Q: The target is a type II toxin-antitoxin system RelE/ParE family toxin from Cyclobacterium.

Target sequence: MNVLVTEPANESLKEICKHYRSLAFEAYALKVRKKILEKAKSLSDNPERGQKEEMLKSLNQGHRYLLVESHFKIVYLIDEKQVIVTDIFDTHQHPKNMLKGNQ

Starting minibinder: MSRREREAARAARTIRRLRRWVAKVRAAGPDPEDVPRIPDEDGGVEIEVVKPSQAASWILKALSQ

Co-folded model of the target and the binder:
Amino acid sequence: MNVLVTEPANESLKEICKHYRSLAFEAYALKVRKKILEKAKSLSDNPERGQKEEMLKSLNQGHRYLLVESHFKIVYLIDEKQVIVTDIFDTHQHPKNMLKGNQ
Amino acid sequence: MSRREREAARAARTIRRLRRWVAKVRAAGPDPEDVPRIPDEDGGVEIEVVKPSQAASWILKALSQ
Repeated sequence: MNVLVTEPANESLKEICKHYRSLAFEAYALKVRKKILEKAKSLSDNPERGQKEEMLKSLNQGHRYLLVESHFKIVYLIDEKQVIVTDIFDTHQHPKNMLKGNQ
Repeated sequence: MSRREREAARAARTIRRLRRWVAKVRAAGPDPEDVPRIPDEDGGVEIEVVKPSQAASWILKALSQ
């Protein structure tokens, strides 16, 4: 089963990496990126392993999620032949901080 | 902000970004030549980014209102 990433999910992954680079944790940012991508790719073998994402129930697509390092969340859905990653985010980061960085 | 409130805010952000992206895709016309891949710098793991035409098929069904 193919695993595909949406453009918004890819952008969110870049934001995570940029965040850790801004804290001088460049090696960690690269390692986390690799772990996230490997975890997402593993869904090709067992797409139903993630937990159901109740907060996206309104989309009615059966969104699920996986955790990486206990706090990075990979959100995805399953469409017949494909796994589609719709978001990737750091649950330790506040949503408002991702929108505005200075006030 | 409670944990529940933060989760709801993240979900709302996800939905808003997906809807914005789908709208952009619908306005764009034909797919670009090749869809970029997210490279794996050392491991040989590459993940294909969803083509705009694929996105319209899958996400529009869920986001239709």

A: All structures and outcomes here are predictions, with no experimental measurement behind them.

Q: Binder Trp21, in the first helix, rests on target Thr6, Glu7 and Pro8 and hydrogen-bonds to that glutamate. Does Trp21 to Phe raise predicted binding?

A: It doesn't; binding is about flat. Phe keeps the packing without the hydrogen bond, suggesting that the ring matters more. The starting design remains the template, the best so far on which edits are made.

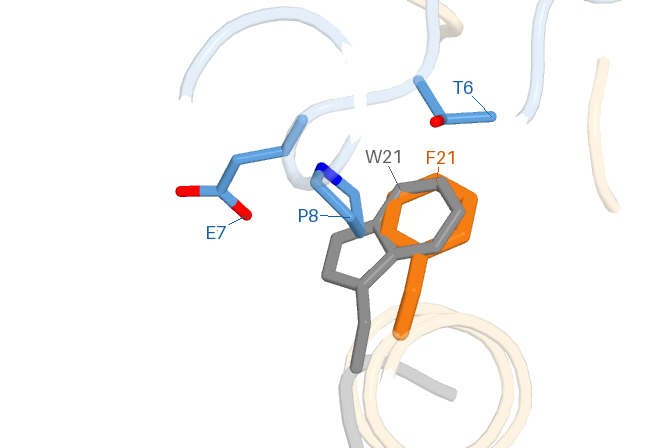
Trp21 to Phe beside target Thr6, Glu7 and Pro8, with the old side chain gray, the new one orange and target residues blue. Each close-up shows one of several predicted models, with close polar atoms joined by dashes; some don't hold up in repeat predictions, and the text doesn't count them.

Q: Do Thr14 to Arg and Ile59 to Leu push predicted affinity up or down? Thr14 hydrogen-bonds to target Asp87, and Ile59 grazes target Gln61.

A: Neither, it seems, so the template stays. Arg14 packs against target Val75 and Asp87, while Leu59 has no steady contact. Binder Arg13 and Arg17 lose their salt bridges to target Glu15, perhaps offsetting the new packing.

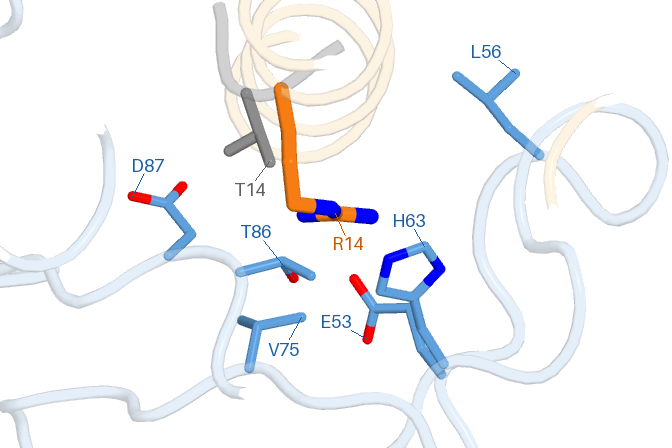
Thr14 to Arg near target Val75, Thr86 and Asp87.

Q: How would you classify Glu7 to Asp with Arg17 to Val? Binder Glu7 touches target Met55; Arg17 forms salt bridges with target Glu11 and Glu15 and hydrogen bonds with Pro8 and Ser12.

A: Neutral in the prediction, and neither is kept. Asp7 still meets target Met55, and Val17 only packs against Pro8. The arginine's polar network seems to add little, possibly because water competes for exposed charges.

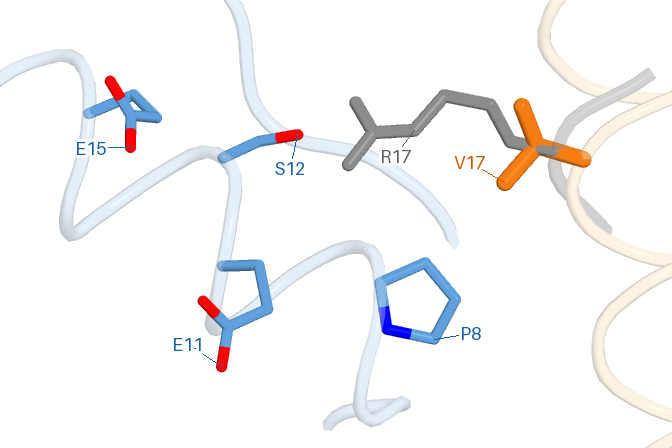
Arg17 to Val beside target Pro8, Glu11, Ser12 and Glu15.

Q: Take Ala11 to Gly, Glu46 to Asn, Ile47 to Phe and Val49 to Leu. Ala11 touches target Met55 and Leu56. In the binder's loop, Glu46's backbone bonds to target Lys41, Ile47 contacts target Leu4, Val5, Leu37 and Lys41, and Val49 skims the target around Thr6. Does the binder hold on differently?

A: Yes, it is predicted to hold on better, and this becomes the template. Phe47 trades target Leu4 for Val3 and Ala40, while the other edited residues make little contact. The larger ring may fill that hydrophobic patch better, though its effect isn't isolated.

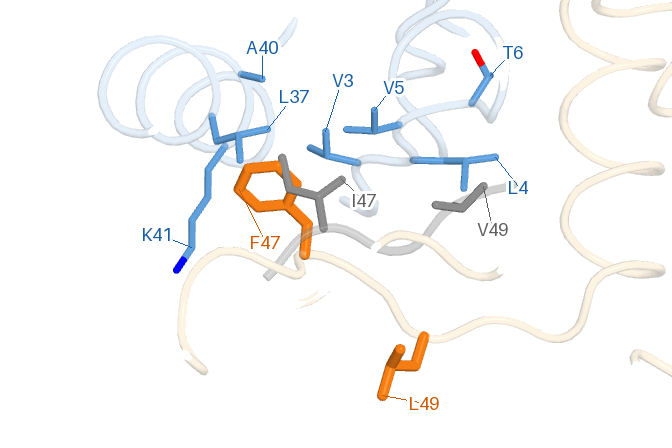
Ile47 to Phe and Val49 to Leu near target Val3, Val5, Leu37, Ala40 and Lys41.

Q: Do Trp21 to His and Pro36 to Phe raise, lower or preserve binding? Trp21 now leans on target Glu7, and loop residue Pro36 has no steady partner.

A: They lower predicted binding and are dropped. No reliable pose emerges to explain why. Since Phe was tolerated at 21, His may be too small or polar, but losing proline's rigidity could also be responsible.

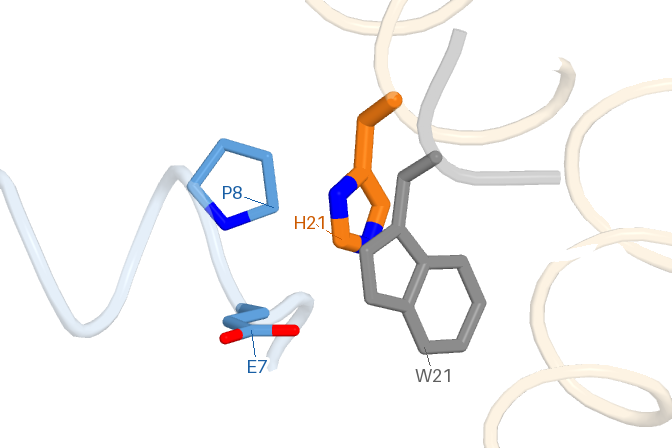
Trp21 to His beside target Glu7 and Pro8.

Q: Does Arg17 to Leu damage the interface? In this template the arginine pairs with target Glu11.

A: No, predicted binding benefits, and this is the new template. Leu17 only brushes target Pro8, but the pose shifts: binder Ile15 reaches target His63, and Ser64's backbone bonds to target Gln61. Leu favors helices more than the Val tried earlier, so the gain may come from how the helix sits.

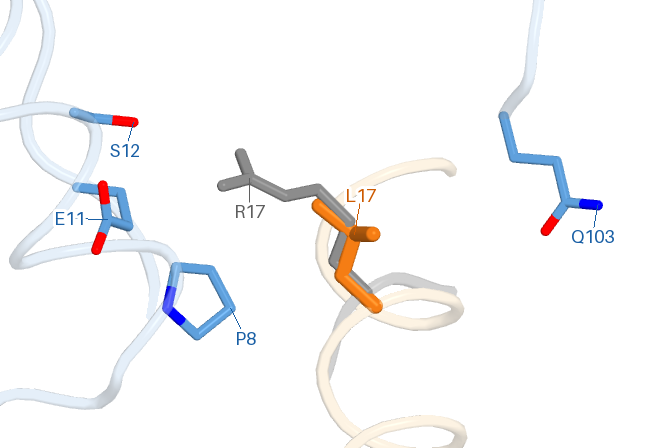
Arg17 to Leu near target Pro8, Glu11 and Ser12.

Q: Do Arg10 to Glu and Phe47 to Leu raise binding? Arg10 forms a salt bridge with target Asp87, bonds to Ser12 and lies against Phe89. Phe47 covers target Val3, Val5, Leu37, Ala40 and Lys41.

A: They don't; predicted binding falls sharply, and the template stands. In a shifted pose, Glu10 pairs with target Lys73, and Leu47 loses target Leu37 and Ala40. Reversing the charge beside Asp87 and shrinking the hydrophobic anchor could both hurt.

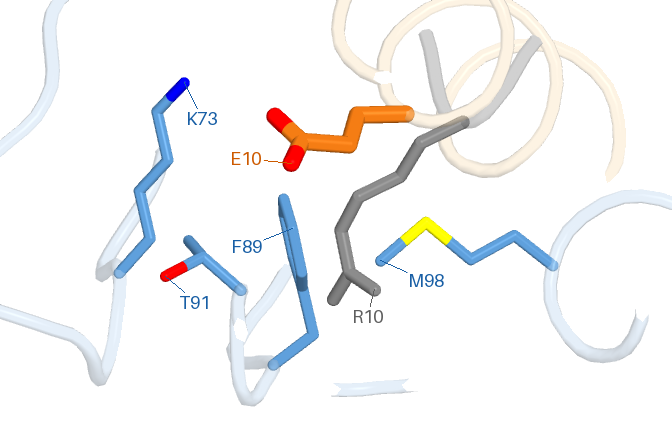
Arg10 to Glu near target Lys73, Phe89 and Met98, with the old binder overlaid on the new pose.

Q: Which way does affinity move with Arg10 to Lys, Pro39 to Phe, Asp42 to Asn and Glu48 to Lys? Arg10 pairs with target Asp87, Pro39 grazes target Arg33, Asp42 has no steady contact, and Glu48 grazes target Asn2.

A: Far down in the prediction, so none is kept. The binder has no dependable placement. Lys may fail to reproduce arginine's hydrogen bonds, but the loop edits are equally plausible causes.

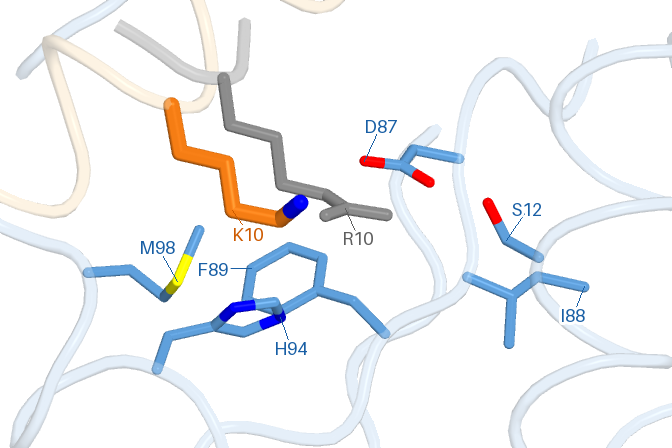
Arg10 to Lys near target Ser12, Asp87 and Phe89.

Q: Is Ala9 to Thr affinity-enhancing, affinity-reducing or neutral? This first-helix alanine makes no lasting target contact.

A: Strongly affinity-reducing, as computed, and it is discarded. There is no trustworthy pose, and contacts don't explain the loss. Threonine branches close to the backbone, which may unsettle the helix.

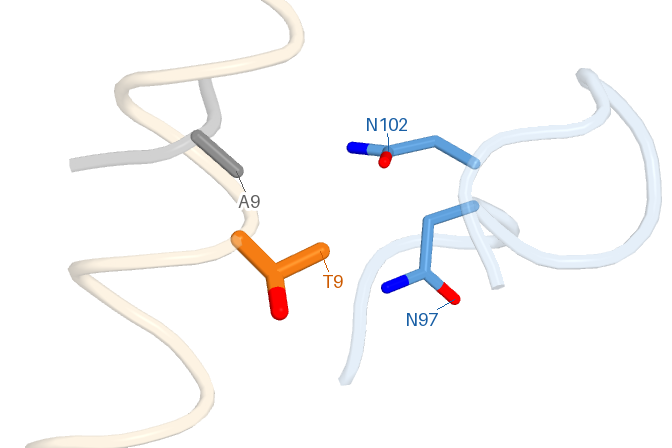
Ala9 to Thr with target Asn97 and Asn102.

Q: Does the hold change with Ile38 to Met, Val45 to Glu, Lys61 to Met and Leu63 to Ile? Ile38 touches target Asn10, and Val45 target Leu37. In the second helix, Lys61 pairs with target Asp79, and Leu63 skims target Gln61 and Leu77.

A: Yes, the binder is predicted to lose much of its hold, with no clear pose, so the template stays. Placing a charge against Leu37 and removing the salt bridge to Asp79 are both possible causes.

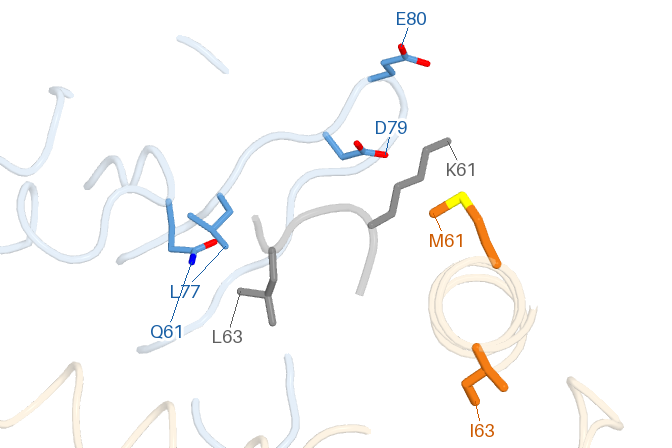
Leu63 to Ile and Lys61 to Met, overlaid on the earlier pose, near target Gln61, Leu77 and Asp79.

Q: What do Glu7 to Phe, Val45 to Arg, Phe47 to Ile and Trp58 to Thr do to binding? Binder Glu7 pairs with target Lys73 and touches Met55 and Phe89. Val45 and Phe47 share target Leu37, and Trp58 rests on target Asn2, Leu4 and Gln82.

A: They greatly lower predicted binding and are left out. The pose moves. Phe7 keeps only target Met55, Arg45 loses contact, and Ile47 keeps only target Leu37 and Lys41. Thr58 hydrogen-bonds to target Asp79 and Gln82, apparently too little to repay the lost packing and salt bridge.

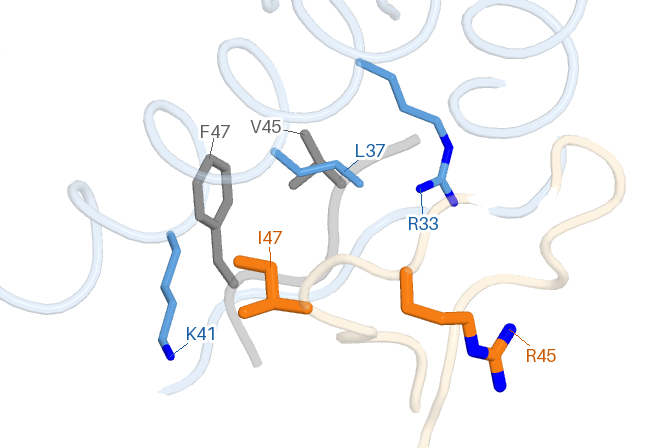
Phe47 to Ile and Val45 to Arg near target Arg33, Leu37 and Lys41, with the old binder overlaid on the new pose.

Q: Is the interface harmed by Ile15 to Gln, Gly44 to Glu, Val45 to Leu and Ala62 to Tyr? Ile15 meets target His63, Gly44 nothing steadily, Val45 target Leu37, and Ala62 target Leu77 and Ile84.

A: Yes, predicted binding suffers badly, and the template is unchanged. Gln15 bonds to target Ser58, Glu44 stays free, Leu45 adds target Lys41, and Tyr62 bonds to target Asn60, Ile78 and Asp79. However, the pose shifts, and binder Arg10 stops packing against target Asp87. Tyrosine may be too bulky here, though no edit can be singled out.

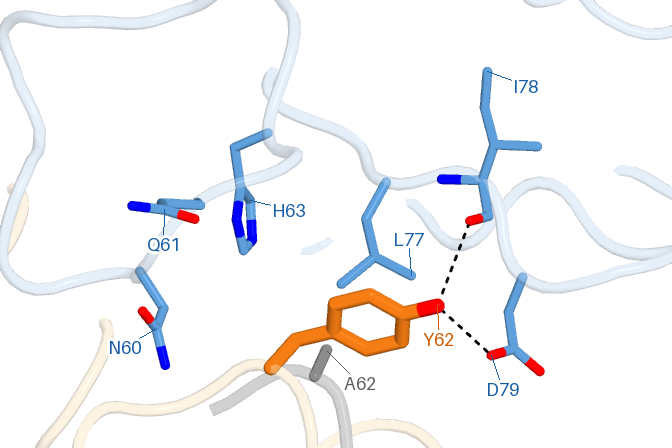
Ala62 to Tyr near target Asn60, Leu77, Ile78 and Asp79, with the old binder overlaid on the new pose.

Q: Does Glu48 to Leu alone raise binding? This loop glutamate only lightly touches target Asn2.

A: It doesn't; predicted binding drops steeply, with no reliable pose, so Glu48 stays. Such a faint contact doesn't explain the drop. The glutamate may instead help maintain the loop's shape.

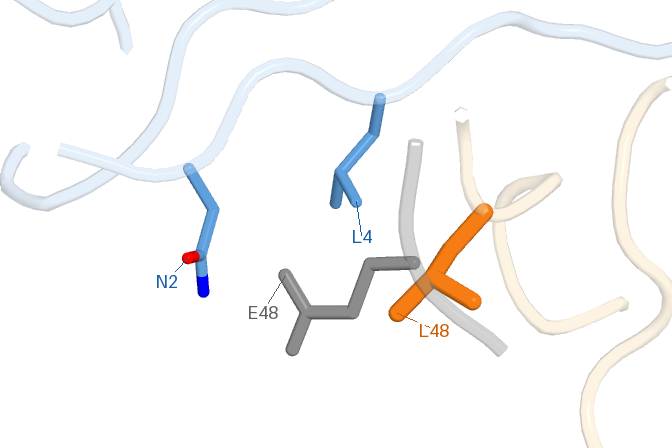
Glu48 to Leu beside target Asn2 and Leu4.

Q: Do Arg3 to Leu and Gly43 to Ser send affinity up or down? Arg3 lies against target Thr91, and loop residue Gly43 has no steady contact.

A: Up, by a large predicted margin, and both enter the template. Leu3 has no lasting contact, and Ser43 just brushes target Arg33, Lys34 and Leu37. Elsewhere, Thr14 regains a hydrogen bond to target Asp87, Ile38 reaches target Glu7, and Pro39 reaches target Val5. Replacing a flexible glycine may steady the loop, but the edits aren't tested separately.

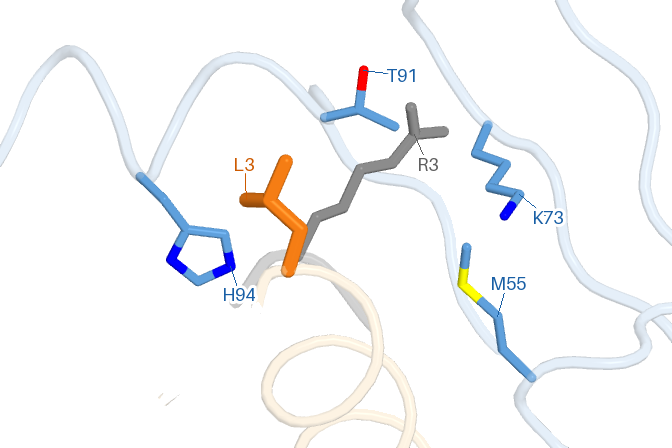
Arg3 to Leu near target Met55, Lys73, Thr91 and His94.

Q: With Glu48 to Leu and Lys51 to Arg, does the binder hold on any differently? Glu48 still grazes target Asn2, and Lys51 has no steady target partner.

A: Yes, its predicted hold is far weaker, and neither is kept. No pose is dependable. Glu48 to Leu is the likelier cause, given its earlier effect alone.

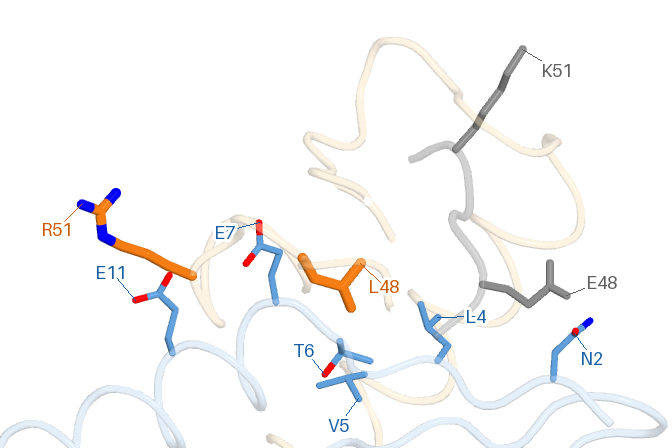
Glu48 to Leu and Lys51 to Arg, overlaid on the earlier pose, near target Asn2, Leu4 and Glu7.

Q: Do Ala8 to Gln, Ile38 to Pro, Pro39 to Val and Lys61 to Arg raise, lower or preserve binding? Ala8 skims target Met55 and Leu56, Ile38 meets target Glu7 and Asn10, Pro39 meets target Val5 and Leu37, and Lys61 pairs with target Glu80.

A: They lower predicted binding severely, and the template stays. Without a credible pose the cause is uncertain, though moving the proline could bend the loop away from its contacts.

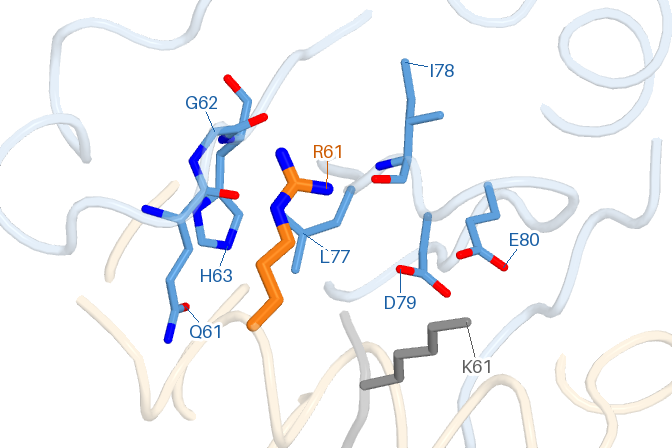
Lys61 to Arg, overlaid on the earlier pose, near target Leu77, Asp79 and Glu80.

Q: Does combining Ala9 to Thr with Glu48 to Leu damage the interface? Ala9 still lacks a steady contact, and Glu48 scarcely reaches target Asn2.

A: Yes, binding is expected to suffer heavily, as with each edit alone, so both are dropped. Leu48 forms a backbone hydrogen bond with target Val5, but the pose shifts. Binder Glu7 loses its packing against target Met55 and Phe89, and Arg10 against target Asp87, suggesting a displaced first helix.

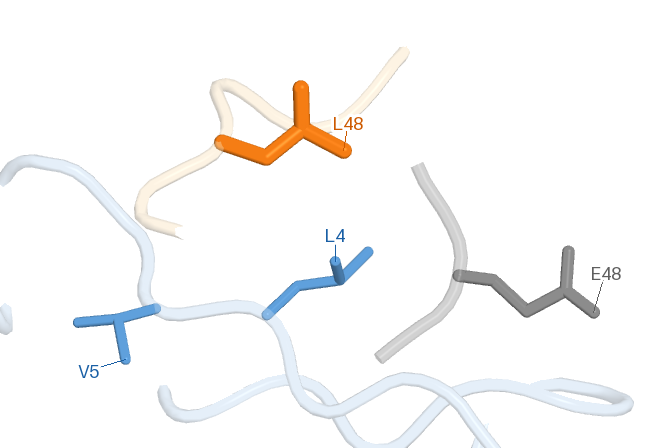
Glu48 to Leu beside target Leu4 and Val5, with the old binder overlaid on the new pose.

Q: Which design is best overall?

A: The template carrying Arg3 to Leu, Ala11 to Gly, Arg17 to Leu, Gly43 to Ser, Glu46 to Asn, Ile47 to Phe and Val49 to Leu. Its predicted binding is far better than the starting design's, and its interface is modelled with confidence.

Its sequence: MSLREREAARGARTIRLLRRWVAKVRAAGPDPEDVPRIPDEDSGVNFELVKPSQAASWILKALSQ

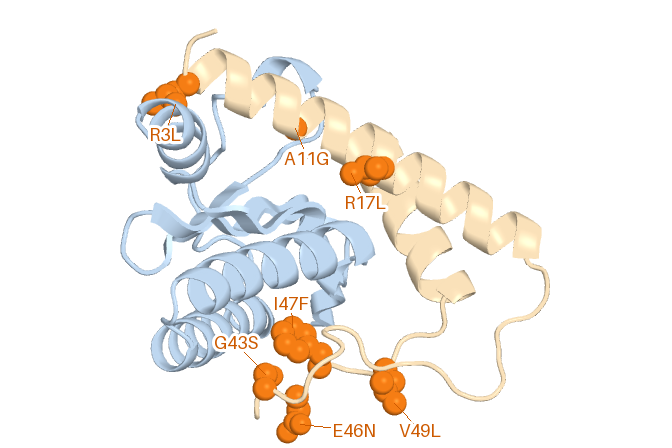
The final complex, with the target pale blue, the binder pale orange and side chains that differ from the start as orange spheres.

Q: What does this target want from a binder?

A: In the first helix, the predictions favor polar partners for target charges: Arg10 and Thr14 at target Asp87, and binder Glu7 at target Lys73. Further along they favor hydrophobic side chains, with Leu17 and Leu18 on target Pro8 and a large aromatic at 21 against target Glu7.

In the loop, they favor Phe47, Val45 and Pro39 covering the patch formed by target Val3, Val5, Leu37 and Lys41. In the second helix, they favor a bulky Trp58 on target Gln82, a small Ala62 on target Leu77, and a positive Lys61 beside target Asp79 and Glu80. Most of these preferences rest on modelled contacts and grouped edits.

The clearest things to avoid are Thr at 9 and Leu at 48, each predicted to be costly alone although the original residues hardly touch the target. Less certainly, the predictions disfavor replacing Arg10, shrinking Phe47, putting a charge at 45 or changing the loop's prolines.